Scientist: The target is Elongator complex protein 6 from Hydra vulgaris: MYSNLNYYLGLSESLQCEFITIADSNIDGNFLVHHFISSVLKNGGKVCLFGFVQTLTHYSNACQKLGVNLQTYTDKGSFAFVDILKSICDSFLESDTLFYDISFPGYSLKGLWEVIQKNILSRSLLILDDITSLVNIGVSAQVVADLLHYCKVATHKQCVSFVILGHCNEDDVVYSRVQAFMKSYSTLAVHVSSLKTGYSSDVSGEIVIYKKKKTNRMHFKLADKDVKLFPVGTCPAVL

The starting nanobody, numbered sequentially along its chain, is: DVQLQASGGGSVQAGGSLRLSCVASQNIFLTAAVGWYRQVPGSQRERVALINIIGIGYAGSVEGRFTISRDNAKNSIYLQMNNLKPEDSAVYYCRARDGTAYWGQGTQVTVSS

This is the structural model for those sequences.
């Protein structure tokens, strides 16, 4: 896990009943997902990761750089990976999009919710990386919001936590609506973005943290084994 | 090595109902793409119903009359067939894709006028 990141996020070492949303703009927010996997496992918690885009190998390599061997935690029953990308691919191989109409009134993600619900364990973290994949295959913002609502209800009724990643696309109304739903359900919302002025070797991007009516805007520098957060207008070389 | 076993076929009068079942030897139905197909001798198999993580779909000829469902605790999928017509007579097969596609053995449905 990255040192001090939970401190800046206002999180305890043991996540309980948190609904955490991660948004990224023109930069990859995956390092936050790697942090939450590693942090929860190192603290004796359980993680179920739903992979919509990335392979298990991706997460294994990233978590190993953070001092976490995912296979060790899998063998203990503390880590599970659910390959949603494979399930979606299988669905398209067995179906004709005309036979399924994702845009029909009454369309729902009940099947996906059943997969998520089956994997809920008490005091566990469930990670959806990422829900923008659903928008990319044509699922409406309202149907994605329905899924988010089921996850939110489970957060307090079953004492579990969620981390949900979604990509921002400011030019797309559906993406913007999904982001608004994610933020409205969150107990913690985190937005990472590239710098407005382009590349800097001293700063990887901007991170904005929304929690309990507070907004903290910071810069960050990402390295293989570390992430540093610092106030806007400062530079890692000064510190 | 996944085995699918379909059952529940039989003979029924037009307007009647039947419920087909398909049991898998391994717990694959939660994440697999699963469907029912039917075949009349001399014709290609046709897709009747599908269920997977992104949705449920039906052939137009059976929509509103047939319902596919899944019971993950019993590792089973079902096809409830209501208001059966003689043209529904066929051998019905279940199929699941979990990386590889698997077929069940057929079960005969015969609808008499």

All structures and outcomes here are computed predictions, not measurements.

The first mutant changes leucine 50 to alanine and isoleucine 53 to tryptophan, both in CDR2. Leu50 rests against target Glu94, Ser95, Phe99 and Tyr100, while Ile53 meets target Ser87 and Gly111 and shares a backbone hydrogen bond with Leu112. Is binding gained or reduced?

Colleague: Predicted binding is greatly reduced, and the nanobody cannot be placed reliably. Alanine may leave a gap beside the target's aromatic rings, or tryptophan may crowd its neighbours. The starting design remains the current lead.

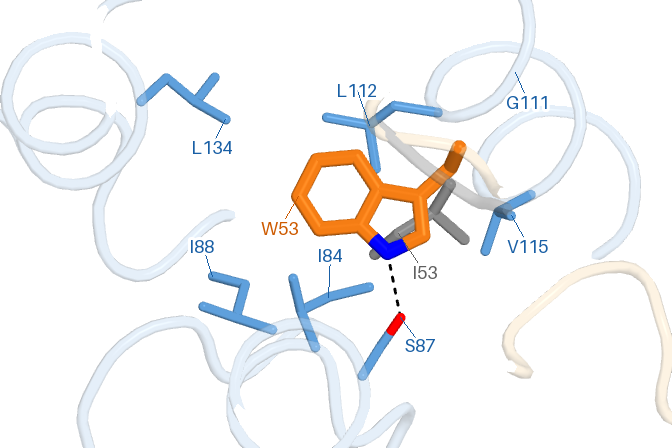
Binder isoleucine 53 to tryptophan, old side chain gray and new one orange, with target residues including Ser87, Gly111 and Leu112 in blue. Throughout, dashed lines are the polar contacts of just the one model drawn; the text counts only contacts that most of the models share.

Scientist: What is the verdict on leucine 50 to aspartate with glycine 99 to isoleucine? Leu50 lies against target Phe99 and Tyr100, and the backbone of Gly99, in CDR3, hydrogen-bonds to target Asp90.

Colleague: Strongly detrimental in the prediction, with no dependable binding geometry. Aspartate would put negative charge beside target Glu94, and isoleucine might distort the loop.

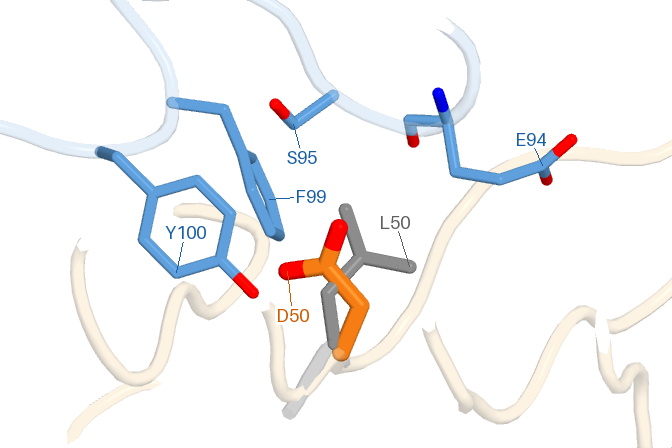
Binder leucine 50 to aspartate, overlaid on the earlier pose, with target Glu94, Phe99 and Tyr100.

Scientist: Does alanine 33 to lysine with leucine 50 to arginine make a stronger binder? Ala33, in CDR1, touches target Asp90 and, like Leu50, target Glu94.

Colleague: No, it is predicted to be far weaker, and its placement is uncertain. Positive charges look suited to those acids, but these long side chains may not fit.

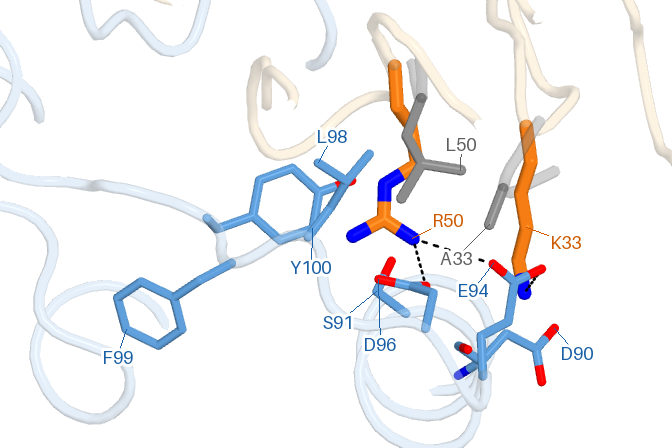
Binder leucine 50 to arginine and alanine 33 to lysine, with target Asp90, Glu94 and Phe99.

Scientist: In CDR3, Arg97 contacts target Asp90 and Leu93 and forms a salt bridge with Glu94, while binder Gly99 bonds to target Asp90. Is binding gained or reduced with arginine 97 to leucine and glycine 99 to asparagine?

Colleague: Sharply reduced, as modelled, with no trustworthy arrangement to inspect. Leucine cannot keep the salt bridge, though replacing the flexible glycine could also matter.

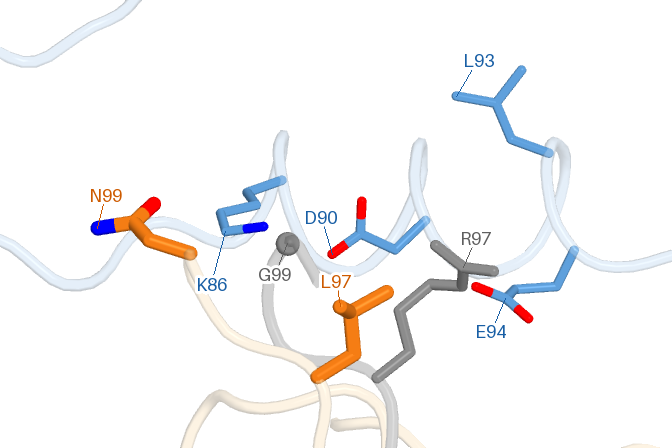
Binder arginine 97 to leucine and glycine 99 to asparagine, with target Asp90, Leu93 and Glu94.

Scientist: Your verdict on valine 34 to alanine with isoleucine 54 to leucine? Val34, in CDR1, has no consistent target contact. Ile54, in CDR2, touches target Ser91 and Phe92, and its backbone hydrogen-bonds to Tyr107.

Colleague: Beneficial for predicted binding, so this becomes the current lead. Leu54 keeps those contacts and adds target Ile88, Tyr100 and Ile137, although binder Leu50 loses target Tyr100. Leucine branches farther from the backbone, which may suit this hydrophobic patch. Ala34 still has no steady contact, but could contribute indirectly.

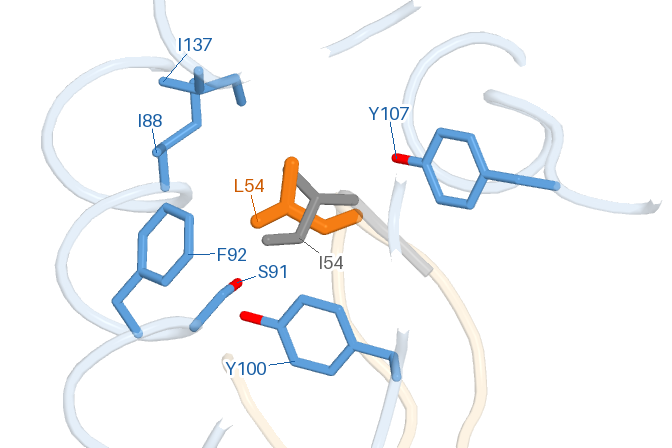
Binder isoleucine 54 to leucine, with target Ile88, Phe92, Tyr100 and Ile137.

Scientist: Is the mutant with leucine 54 to valine and tyrosine 58 to aspartate a stronger binder? Leu54 occupies that patch, and Tyr58, also in CDR2, grazes target Phe99.

Colleague: No, it is expected to bind much more weakly, and no clear pose emerges. Valine may be too short for the patch, and aspartate is a poor partner for an aromatic face.

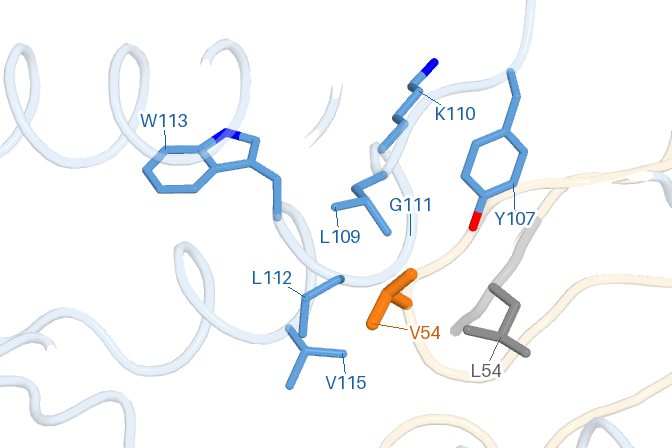
Binder leucine 54 to valine, overlaid on the earlier pose, with target Tyr107, Leu109 and Leu112.

Scientist: In the current lead, Ile53 contacts target Ser87 and Ile88 and keeps its backbone bond to Leu112. Nearby binder Ile56 brushes target Tyr100. Do isoleucine 53 to histidine and isoleucine 56 to arginine raise or reduce binding?

Colleague: They reduce computed binding severely, leaving the contacts unresolved. Both trade hydrocarbon for polar groups, which may be costly to bury here.

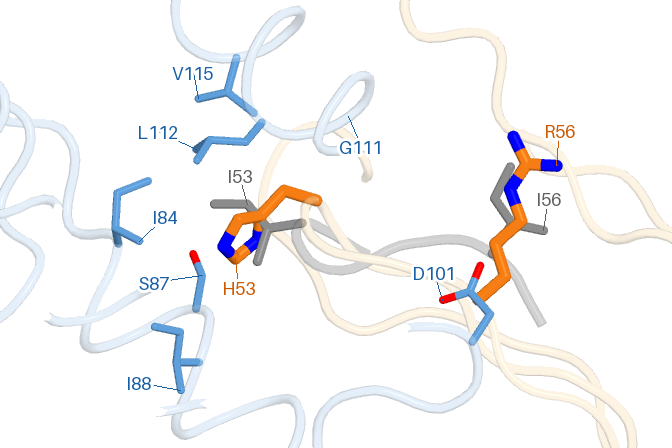
Binder isoleucine 53 to histidine and isoleucine 56 to arginine, with target Ser87, Ile88, Asp101 and Leu112.

Scientist: And the verdict on leucine 30 to tryptophan with glycine 99 to tryptophan? Leu30, in CDR1, sits against target Glu114, Val115 and Lys118, and binder Gly99 bonds to target Asp90.

Colleague: Predicted to be very detrimental. The complex is too uncertain to show why, though either large ring could obstruct a close approach.

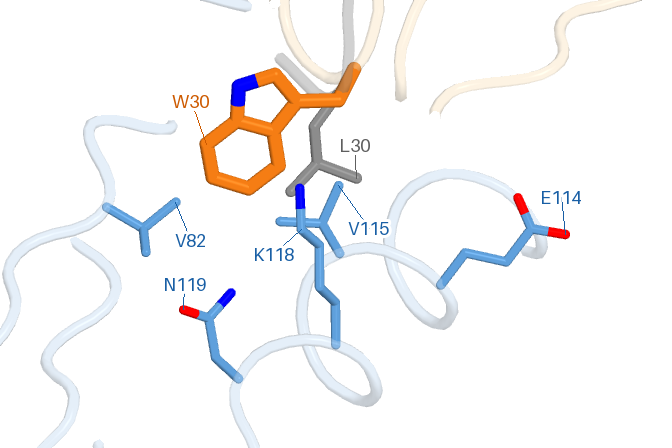
Binder leucine 30 to tryptophan, with target Glu114, Val115 and Lys118.

Scientist: Asn52, in CDR2, touches and hydrogen-bonds to target Ser91, while binder Tyr58 skims target Phe99. Does asparagine 52 to lysine with tyrosine 58 to phenylalanine bind more strongly?

Colleague: No, far more weakly by prediction, without a settled orientation. Phenylalanine removes only a hydroxyl, so crowding by lysine seems likelier, but the two effects are not separated.

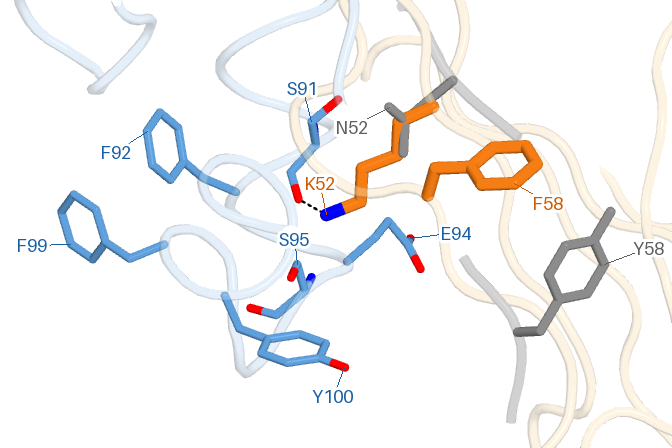
Binder asparagine 52 to lysine and tyrosine 58 to phenylalanine, with target Ser91, Phe99 and Tyr100.

Scientist: From those same contacts with target Ser91 and Phe99, is binding gained or reduced with asparagine 52 to serine and tyrosine 58 to methionine?

Colleague: Gained, as modelled, and both substitutions join the current lead. Ser52 keeps the hydrogen bond and touches target Tyr100, while Met58 only grazes target Phe99. Binder Leu50 regains target Tyr100, but Ile53 loses its backbone bond to target Leu112, and Leu54 loses target Ile88. A compact serine may let the loop settle against Tyr100, though methionine could share the credit.

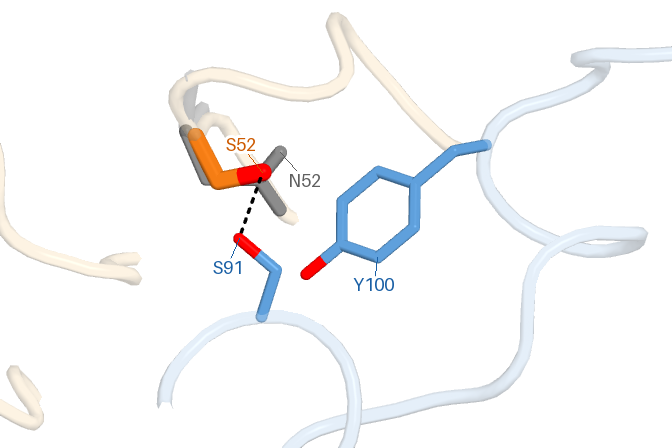
Binder asparagine 52 to serine, with target Ser91 and Tyr100.

Scientist: Binder Ile53 now rests on target Ile84, Ser87, Ile88 and Leu112, and binder Gly55 just reaches target Tyr100. What is the verdict on isoleucine 53 to threonine with glycine 55 to serine?

Colleague: Heavily detrimental to expected binding, with no reliable placement. Threonine offers that largely oily surface less hydrocarbon, and serine might restrict the CDR2 turn.

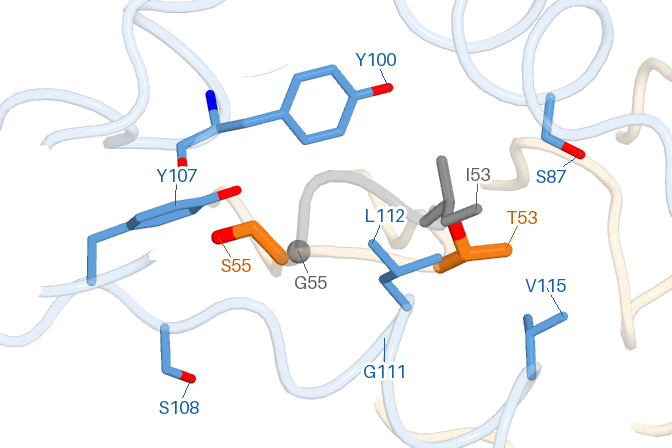
Binder isoleucine 53 to threonine and glycine 55 to serine, overlaid on the earlier pose, with target Ser87, Tyr100 and Leu112.

Scientist: Is a mutant with leucine 50 to phenylalanine and arginine 97 to threonine stronger? Leu50 contacts target Glu94, Phe99 and Tyr100, while Arg97 lies along target Asp90 and Leu93 and pairs with Glu94.

Colleague: No, its predicted binding is much weaker. Phe50 rests only on target Ser95, and Thr97 touches target Glu94 without a salt bridge. CDR2 contacts also rearrange, restoring the backbone bond to target Leu112. Losing both the aromatic partners and the charge pair probably outweighs that recovery.

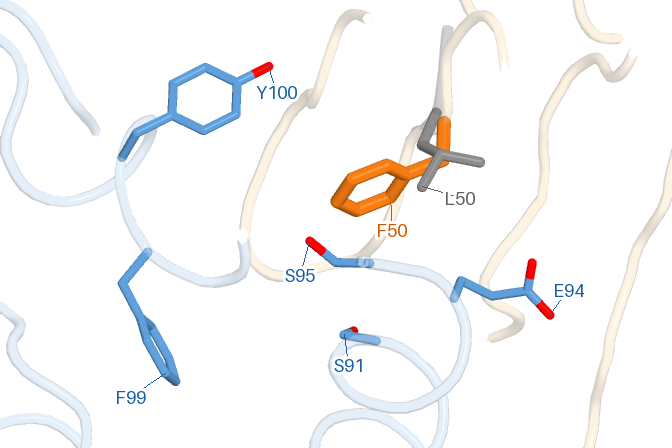
Binder leucine 50 to phenylalanine, with target Glu94, Ser95, Phe99 and Tyr100.

Scientist: Binder Leu54 touches target Ser91, Phe92 and Tyr100 and bonds through its backbone to Tyr107, as binder Gly99 does to target Asp90. Is binding gained or reduced with leucine 54 to tyrosine and glycine 99 to histidine?

Colleague: Greatly reduced in the prediction. Added bulk at either site could be responsible, but the geometry is too doubtful to tell.

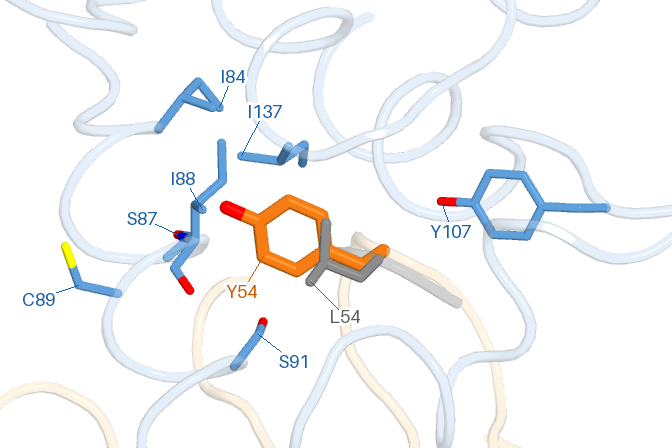
Binder leucine 54 to tyrosine, overlaid on the earlier pose, with target Ile88, Ser91, Tyr107 and Ile137.

Scientist: And the verdict when leucine 54 to tyrosine, in that same patch, accompanies methionine 58 to valine? Met58 lightly touches target Phe99.

Colleague: Computed to be strongly detrimental. Tyr54 keeps target Ser91 and the backbone bond, and lies against target Ile88, Tyr107 and Ile137, but loses Phe92 and Tyr100. Val58 still brushes target Phe99. The lost aromatic contacts may matter more than the new ones, although valine could contribute.

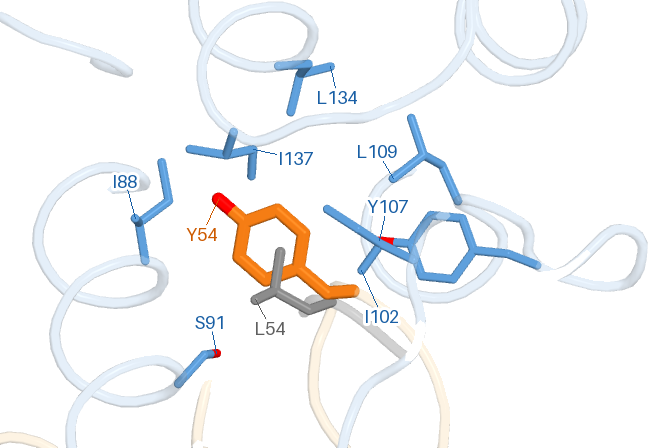
Binder leucine 54 to tyrosine, with target Ile88, Ser91, Tyr107 and Ile137.

Scientist: Does isoleucine 53 to tyrosine with glycine 55 to tyrosine give a stronger binder? Ile53 meets target Ile84, Ser87, Ile88 and Leu112, and Gly55 skims target Tyr100.

Colleague: No, a far weaker one is predicted. Tyr53 hydrogen-bonds to the target backbone at Ile84, Ile88 and Leu112, and Tyr55 does so at Ser91. However, the nanobody shifts: its Arg47 and Leu50 lose target Phe99, and Leu50 also loses target Tyr100. The rings seem to win their bonds at the expense of the wider fit.

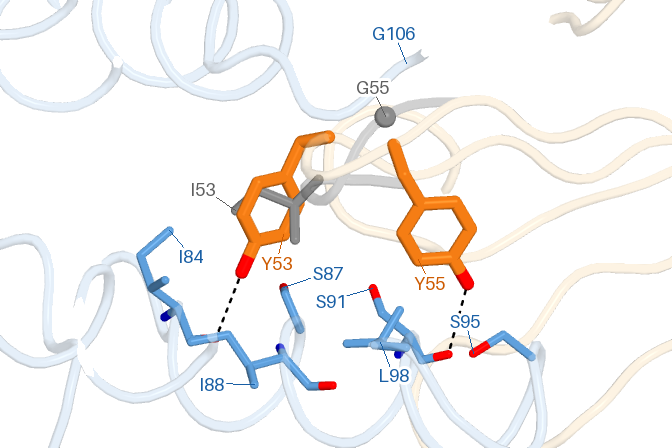
Binder isoleucine 53 to tyrosine and glycine 55 to tyrosine, with target Ile84, Ile88, Ser91 and Ser95.

Scientist: Which design is best overall?

Colleague: The one combining valine 34 to alanine, asparagine 52 to serine, isoleucine 54 to leucine and tyrosine 58 to methionine. It is predicted to bind far better than the start, with a confidently modelled interface: DVQLQASGGGSVQAGGSLRLSCVASQNIFLTAAAGWYRQVPGSQRERVALISILGIGMAGSVEGRFTISRDNAKNSIYLQMNNLKPEDSAVYYCRARDGTAYWGQGTQVTVSS

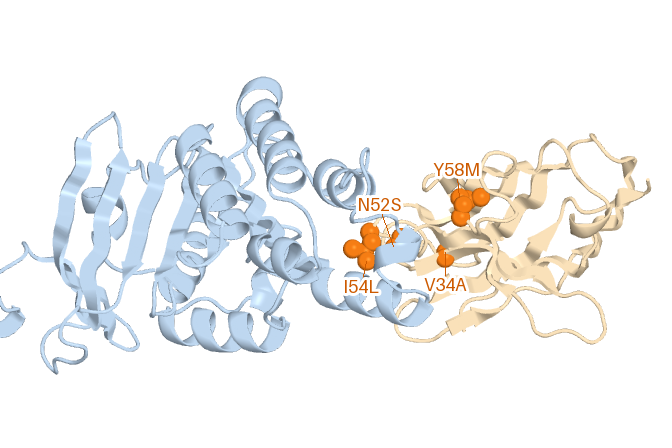
The whole final complex, target pale blue and binder pale orange, with side chains that differ from the start as orange spheres.

Scientist: What does this target want from a binder?

Colleague: The predictions favor medium-sized aliphatic side chains on its hydrophobic surfaces: Leu50 against target Phe99 and Tyr100, Ile53 against target Ile84, Ile88 and Leu112, Leu54 against target Phe92 and Tyr100, and Leu30 against target Val115. Small binder residues suit the close approaches, with Ser52 bonding to target Ser91, and Ala33 and Gly99 beside target Asp90.

They also favor keeping the polar network. Target Glu94 takes salt bridges from binder Arg95 and Arg97 and hydrogen bonds from binder Tyr37 and Arg47. Binder Arg70 pairs with target Glu114, and binder Asp98 with target Lys86.

Avoid aromatic rings at binder positions 30, 50 and 53 to 55, shorter side chains at 50, 53 and 54, charge at 33, 50 and 52, and replacement of Arg97 or Gly99. Every substitution comes paired with another, so these preferences for single positions remain inferences.